# Mutating an antibody Fv against DNA gyrase subunit A

The target was DNA gyrase subunit A from Aeromicrobium duanguangcaii, possibly a single domain of it.

Target sequence: MRRHREPSHAEMLAQATDRLHIMQALDSALERWPEVSALAWEAESTEEFITQLGELLGIDETQATAVADLQLRRIPREQRAWIRAQVDEIKVELAHLRSTDPT

Starting heavy (HC) and light (LC) chains, each numbered sequentially: VH: QVQLVQSGAEVKKPGSSVKVSCKASGGKISRGRIGWVRQAPGQGLEWVGSVLPVLGKANYARKFQGRVTITADKSSNIAYMELTSLRFEDTAVYYCARRERLKDPGVTRPFRFGMAVWGQGTTVTVSS VL: QSALTQPPSASGSPGQSVTISCTGTYNDIGDDSSVSWYQQHAGKVPKLMIFEDSLRPSGVPDRFSGSKSGNTASLTVSGLQAEDEADYYCSSFINKQKVEVFGGGTKLTVL

Predicted complex (target, then binder):
């Protein structure tokens, strides 16, 4: 069963853009984790926490939801560094995709 | 709907300090960023600074840096603005206002915020 | 001196449209900013009319519209009515720094 088709250049560009959008928010939140964790502790509900994350970090609801779903095991230095490296890798991927547009 | 009720008018001498209060009723002070905006007689609106009460983190206009302190006390449900070394040109009405998440009629993304809730204003007069 | 430039006055007759401009540097109005417009009648507190460049709070009539292009925001009041006579202020909230700047205000007169 073979099956899946190769994504088009446009689909690859969109997928990398969407991944970067999420990963940049995670990186931003991890860089400011003491503020993010204080927000979580003080909020009366998950909805309030997500809203105040949006205001604090200047991120949209999809990004704030992804931040709210972070596992505590992602906070240590090694994990923060891995997230930052993923952001850098996706930026390189986007630059390549933009330079190789077949049209 | 939250209401912001400010402390009463004040008359101060040059070189003194004033501390204006802004109490939330019908909601918690900690639910949004509290901004302070002043208006001198016959003049326009001027942003002084803000505080995010949940974190106690403040931001100030450069003009006021070093003379203003903006705080919030979540337990009393009150935000404060203290302005020191008062000058005659600090005579103004001082407003507090809260940034609210405002309903976007069809979409939840991005978040939408605006200063929709305003206090009644506090007149501060600096005279000798 | 205001960070944002507005015309000091504007006027129109009942039923006409008036547009008020608000211009800043790219640091004051740009991609990382949220423009609001406030109406202030004499002796009253400011009222939020437009937020996030173009959105209306509940209860604000749809004859008030806002836009932002480049470093200029605009407020358009169509179908002018006598009660629209007021001072109008733009503001820009700079999201990264959490600071705000105001325009100098525009006195709108309904002729």
């Amino acid at each position: 069963m073979r099956r899946h088709r190769e994504p088009s250049h446009a689909e690859m560009l969109a997928q990398a853009t969407d991944r970067l959008h999420i990963m940049q928010a995670l990186d931003s939140a991890l860089e400011r984790w003491p503020e993010v964790s204080a927000l979580a502790w003080e909020a009366e509900s998950t909805e309030e926490f997500i809203t105040q994350l949006g205001e604090l970090l200047g991120i949209d609801e999809t990004q704030a939801t992804a931040v709210a779903d972070l596992q505590l095991r992602r906070i240590p230095r090694e994990q923060r560094a891995w997230i930052r490296a993923q952001v850098d890798e996706i930026k390189v991927e986007l630059a390549h995709l933009r330079s190789t547009d077949p049209t | 709907q939250v209401q912001l009720v400010q402390s009463g008018a004040e008359v101060k001498k040059p070189g003194s300090s004033v501390k204006v209060s802004c109490k939330a009723s019908g909601g918690k002070i900690s639910r949004g960023r509290i901004g302070w905006v002043r208006q001198a007689p016959g003049q326009g609106l001027e942003w002084v600074g803000s505080v995010l009460p949940v974190l106690g983190k403040a931001n100030y206009a450069r003009k006021f840096q070093g003379r203003v302190t903006i705080t919030a006390d979540k337990s009393s449900n009150i935000a404060y603005m203290e302005l020191t070394s008062l000058r005659f040109e600090d005579t103004a009405v001082y407003y507090c206002a809260r940034r609210e998440r405002l309903k976007d009629p069809g979409v939840t993304r991005p978040f939408r915020f605006g200063m929709a809730v305003w206090g009644q204003g506090t007149t501060v007069t600096v005279s000798s | 001196q205001s960070a944002l430039t507005q015309p000091p006055s504007a006027s129109g007759s009942p039923g006409q449209s008036v547009t008020i401009s608000c211009t800043g540097t790219y640091n004051d109005i740009g991609d990382d900013s949220s423009v609001s417009w406030y109406q202030q009648h004499a002796g009253k507190v400011p009222k939020l009319m437009i937020f996030e460049d173009s959105l209306r709070p509940s209860g604000v009539p749809d004859r008030f519209s806002g836009s932002k292009s480049g470093n200029t925001a605009s407020l358009t009041v169509s179908g002018l009515q006598a009660e629209d006579e007021a001072d109008y202020y733009c503001s820009s909230f700079i999201n990264k720094q959490k600071v705000e700047v105001f325009g100098g205000g525009t006195k709108l007169t309904v002729l």

Every structure here was computed, and all statements about binding were inferred from those models rather than measured.

## HC L55I, HC F111Y and LC K98Y

This triple mutant was predicted to weaken binding greatly. Originally, HC Leu55 lay against target Glu35, Ala38 and Leu39, HC Phe111 covered a patch including Ile50, Thr51 and Glu61, and LC Lys98 hydrogen-bonded to the Glu55 backbone. The mutant could not be placed reliably, so the cause remained open.

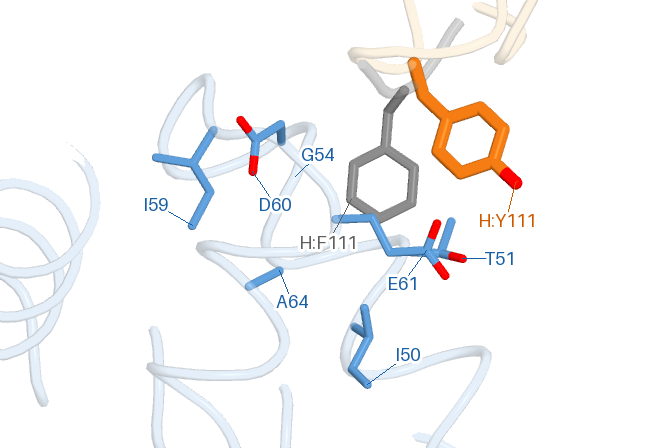
HC F111Y near target Ile50, Thr51 and Glu61, with the old side chain gray, the new one orange and target residues blue. Throughout, dashed lines are the polar contacts of just the one model drawn; the text counts only contacts that most of the models share.

## HC R33W

With HC R33W, predicted binding was reduced. HC Arg33, in CDR-H1, had formed a salt bridge with target Glu55. No dependable pose emerged for tryptophan, whose bulky, neutral ring probably could not replace that charge pairing.

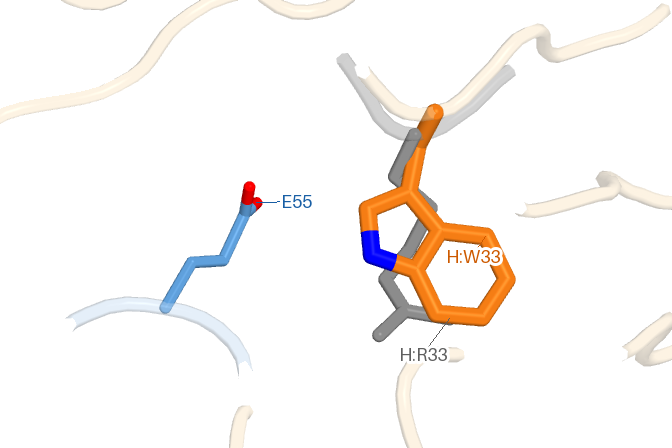
HC R33W beside target Glu55.

## HC R31F, T108I and F113L

Together, these mutations were computed to be highly unfavorable. HC Arg31 had paired with target Glu44 and Glu48, HC Thr108 had grazed Glu61, and HC Phe113 had rested on Thr51, Gly54 and Glu55. The new arrangement was uncertain, but losing either the charge or the flat ring at 113 could have hurt.

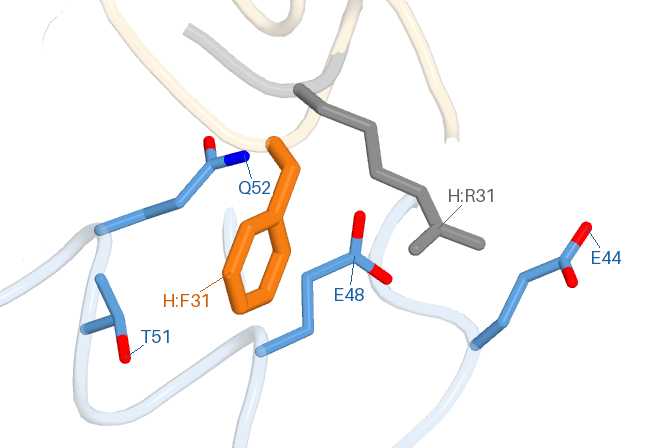
HC R31F with target Glu44, Glu48, Thr51 and Gln52.

## HC F111L

HC F111L was predicted to boost binding. In CDR-H3, phenylalanine had touched target Ile50, Thr51, Gly54, Asp60, Glu61 and Ala64, whereas leucine packed on just Asp60 and Glu61. A smaller footprint did not explain the gain, though a compact side chain may have fitted more easily. This became the best design so far.

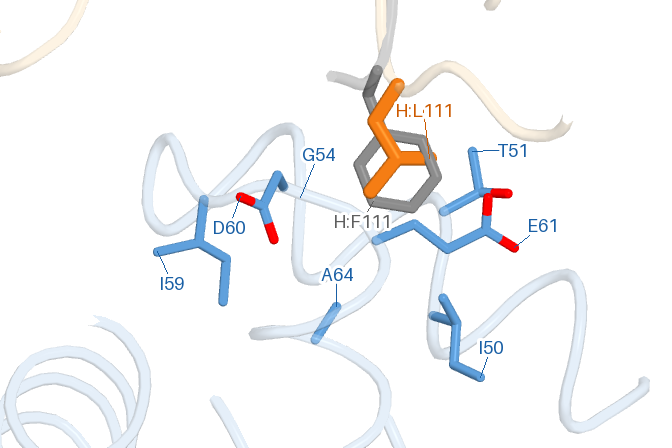
HC F111L with target Ile50, Thr51, Asp60, Glu61 and their neighbors.

## HC R101S and P110S

Predicted binding was essentially unchanged by this pair, which was not kept. HC Arg101 had hydrogen-bonded to target Thr51 and formed a salt bridge with Glu61, while serine merely brushed Thr51. HC position 110 stayed marginal. HC Leu111 gained packing on Thr51, perhaps offsetting the loss.

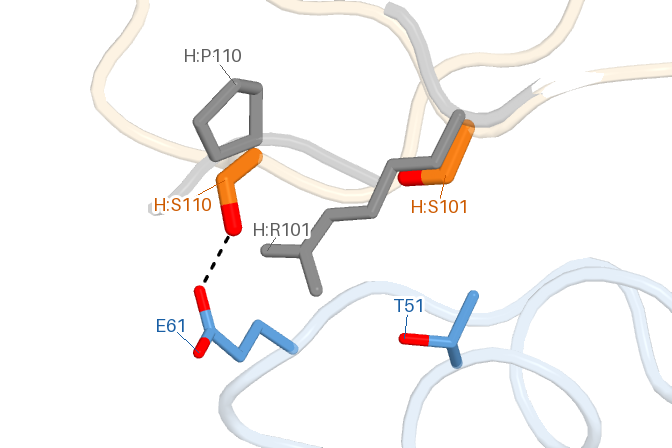
HC R101S and P110S near target Thr51 and Glu61.

## HC L52D, K57G and L111P

The modelled interaction got much weaker with these mutations, and no trustworthy pose remained. Aspartate at HC 52 put a negative charge where leucine had skirted target Glu55. Glycine removed the side chain that had linked HC Lys57 to Glu35, and proline constrained the loop where HC Leu111 had met Asp60 and Glu61. Any of these might have been responsible.

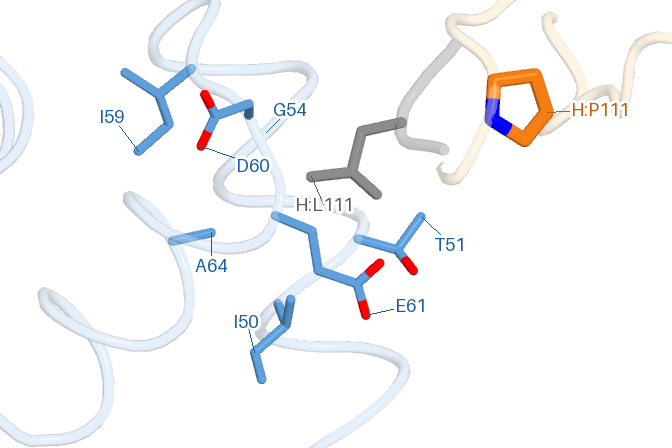
HC L111P, overlaid on the earlier design's pose, near target Asp60 and Glu61.

## HC R31Y, HC R109L and LC K98Y

This combination was predicted to diminish binding sharply. HC Tyr31 still packed on target Glu48 but lacked arginine's salt bridge, and HC Leu109 lost arginine's contact with Glu61. LC Tyr98 kept lysine's packing on Leu56 and traded its hydrogen bond to the Glu55 backbone for bonds to Arg32 and the Leu56 backbone. Removing positive charges near an acidic surface plausibly outweighed those additions.

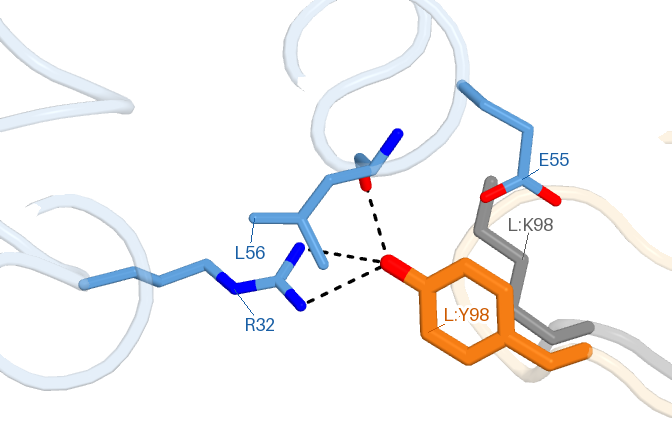
LC K98Y with target Arg32, Glu55 and Leu56.

## HC K28Q and R101T

Predicted binding fell steeply for this mutant, whose placement was unresolved. HC Lys28 had paired with target Glu44, and HC Arg101 with Glu61. Since serine had been tolerated at 101, the trouble may have been threonine's branched shape, the loss of Lys28, or losing both charges together.

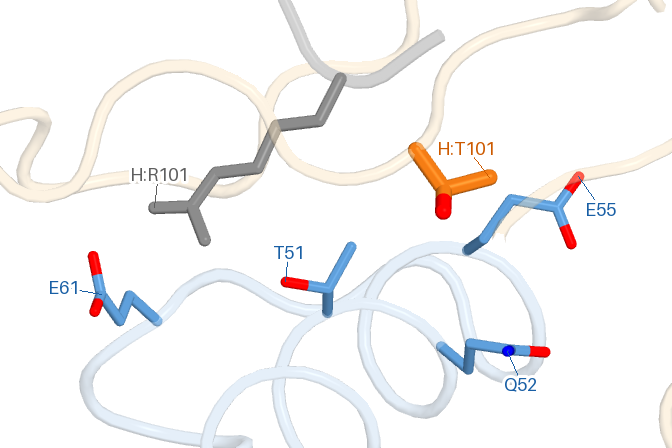
HC R101T, superimposed on the earlier design's pose, with target Thr51 and Glu61.

## HC P53V, HC K103Y and LC Q97K

These mutations were computed to be unfavorable. HC 53 and LC 97 made no lasting target contact before or after, and HC Tyr103 gained only a glancing touch on target Glu47. The contacts did not account for the decline.

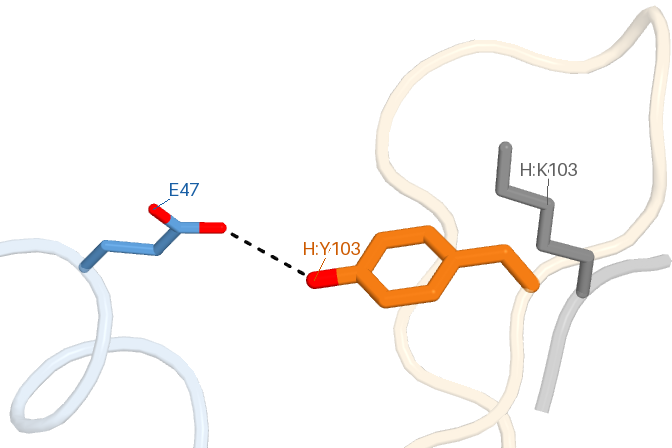
HC K103Y near target Glu47.

## HC R33F and R101F

For this pair, predicted binding was greatly reduced. The HC arginines had formed salt bridges with target Glu55 and Glu61, respectively. No clear pose was obtained, but phenylalanine could supply neither charge pairing, which echoed the result with tryptophan at 33.

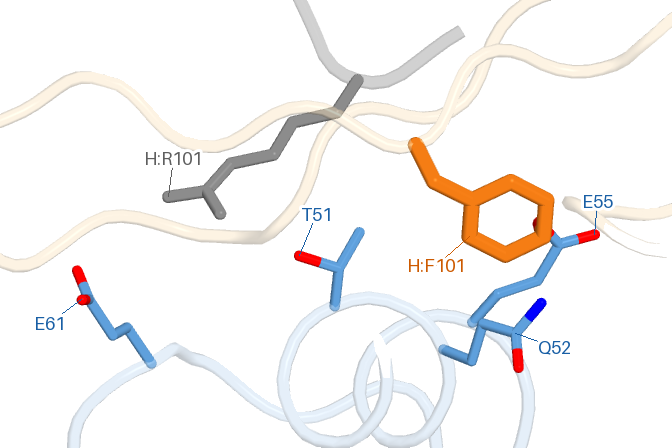
HC R101F with target Thr51, Gln52, Glu55 and Glu61.

## HC S30K and P110T

The modelled interaction got stronger with these mutations, and both were carried forward. HC Lys30 kept serine's backbone hydrogen bond to target Gln52, adding salt bridges with Glu42 and Glu44 and a hydrogen bond to the Glu42 backbone. HC Lys28 stopped packing on Glu44, and HC Thr110, like proline, only skimmed Glu61. Lysine's reach toward the acidic residues looked helpful, but its contribution was not isolated.

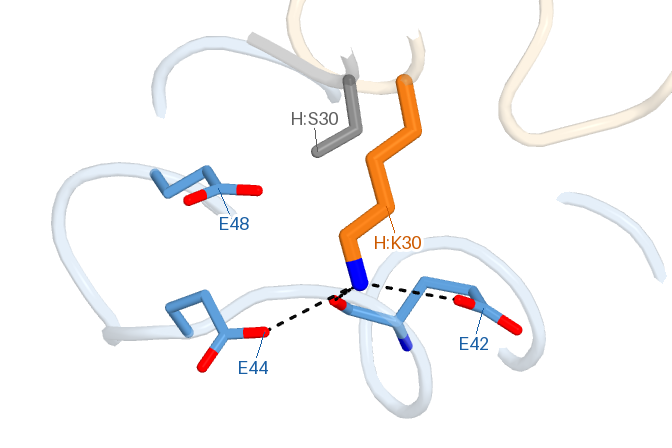
HC S30K with target Glu42, Glu44 and Glu48.

## HC L52I and F113G

This mutant was predicted to weaken binding severely and had no convincing pose. HC Leu52 had been peripheral, whereas HC Phe113 had lain across target Thr51, Gly54 and Glu55. A glycine in a helix leaves a shallow surface that suits a flat ring, so removing that ring was the likelier cause.

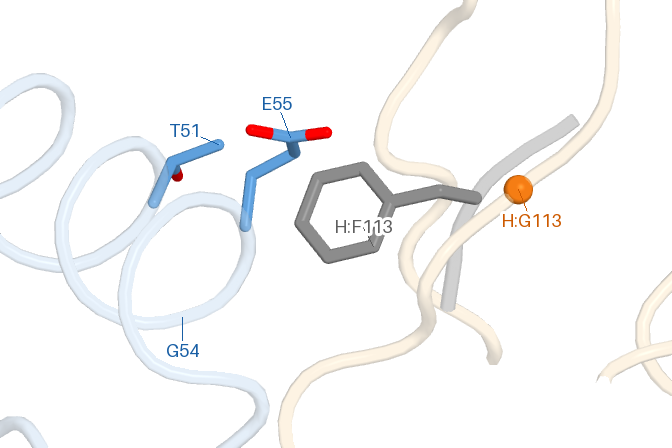
HC F113G, laid onto the earlier design's pose, with target Thr51, Gly54 and Glu55.

## LC N95Q, K98Y and V99I

Predicted binding was improved by these CDR-L3 mutations, which all joined the best design so far. LC Asn95 had made no consistent contact, but the longer glutamine hydrogen-bonded to the backbone of target Glu55 and Leu56 and packed on Gly58. A helix end like this one often exposes carbonyls to such donors.

LC Tyr98 again replaced lysine's bond to Glu55 with bonds to Arg32 and the Leu56 backbone. LC 99 stayed off the target, while HC Arg33 gained packing on Glu55. K98Y had also appeared in unfavorable mutants, so its own effect remained uncertain.

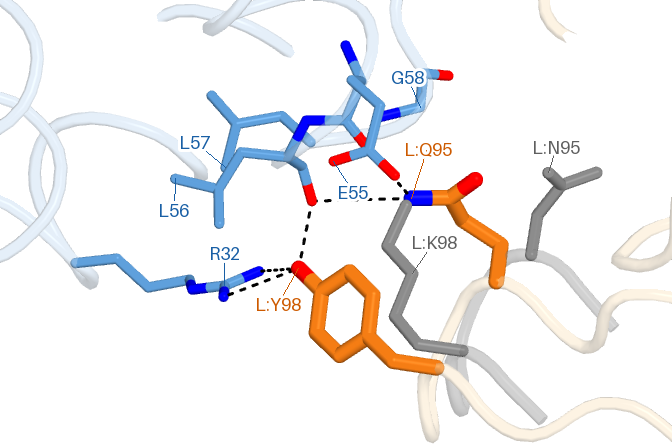
LC K98Y and N95Q with target Arg32, Glu55, Leu56 and Gly58.

## HC K30Q

HC K30Q left predicted binding about the same and was not retained. Glutamine kept the backbone bond to target Gln52 but lost lysine's links to Glu42 and Glu44. HC Lys28 resumed its packing and salt bridge with Glu44, suggesting that either lysine could serve this patch.

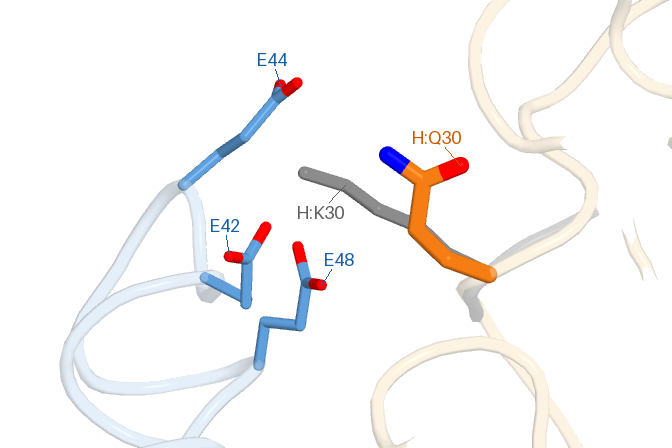
HC K30Q near target Glu42, Glu44 and Glu48.

## HC R33Y

HC R33Y was computed to be strongly unfavorable. Arginine's packing and salt bridge with target Glu55 gave way to a backbone hydrogen bond. HC Arg99 also lost packing on Glu55, LC Tyr98 swapped its hydrogen bonds for one to the Glu55 backbone, and HC Lys57 approached the like-charged target Arg32. Arginine at 33 thus appeared to steady the surrounding interface too.

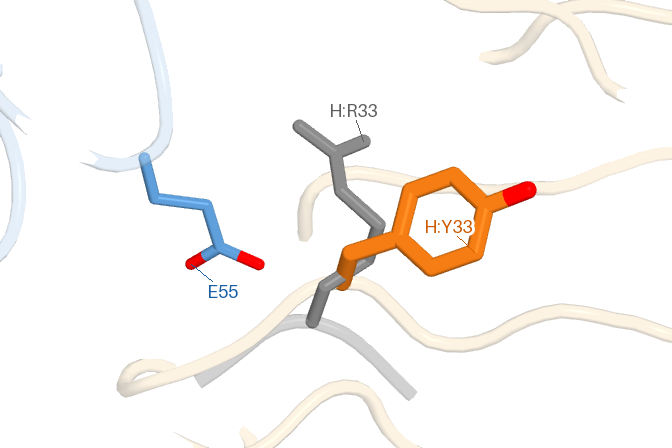
HC R33Y beside target Glu55.

## HC L111N and F113S

These mutations were predicted to diminish binding substantially. HC Leu111 by then packed on target Ile50, Thr51, Asp60 and Glu61, next to HC Phe113 over Gly54. The mutant's pose was unreliable, but small polar side chains probably could not replace this hydrophobic cover.

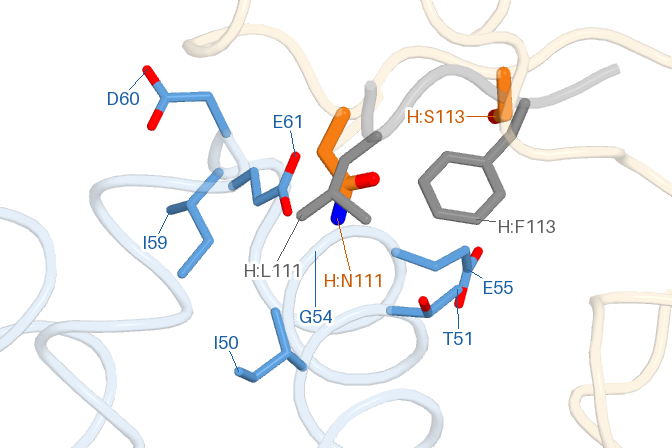
HC L111N and F113S with target Ile50, Thr51, Gly54, Glu61 and their neighbors.

## What this target wants from a binder

The best design overall carried HC S30K, P110T and F111L with LC N95Q, K98Y and V99I. Its interface was modelled with confidence, and its predicted binding was far stronger than the starting design's.

Final sequences: VH: QVQLVQSGAEVKKPGSSVKVSCKASGGKIKRGRIGWVRQAPGQGLEWVGSVLPVLGKANYARKFQGRVTITADKSSNIAYMELTSLRFEDTAVYYCARRERLKDPGVTRTLRFGMAVWGQGTTVTVSS VL: QSALTQPPSASGSPGQSVTISCTGTYNDIGDDSSVSWYQQHAGKVPKLMIFEDSLRPSGVPDRFSGSKSGNTASLTVSGLQAEDEADYYCSSFIQKQYIEVFGGGTKLTVL

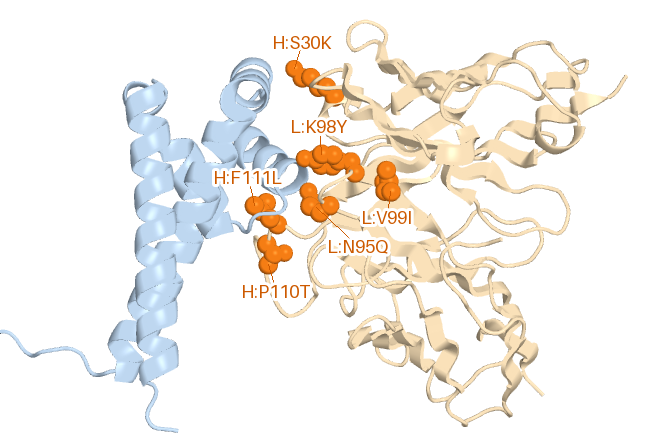
The final complex, with the target pale blue, the binder pale orange and side chains differing from the start as orange spheres.

The predictions favored positive side chains facing the target's glutamates. The clearest case was HC Arg33, which paired with Glu55 alongside HC Arg99. HC Arg31 met Glu48, HC Lys57 met Glu35, HC Lys74 met Glu42, and a lysine at HC 28 or 30 served Glu44. HC Arg101 paired with Glu61 but appeared replaceable by serine.

The models also favored hydrophobic packing, with leucine preferred over phenylalanine at HC 111, phenylalanine at HC 113 over target Gly54, and HC Val54 and Leu55 against target Leu39. LC Gln95 and Tyr98 supplied hydrogen bonds around target Leu56.

Above all, the predictions argued against aromatic residues at HC 33. Aromatics at HC 31, smaller residues at HC 113, and proline or polar residues at HC 111 also looked worth avoiding, although those were only tried alongside other mutations.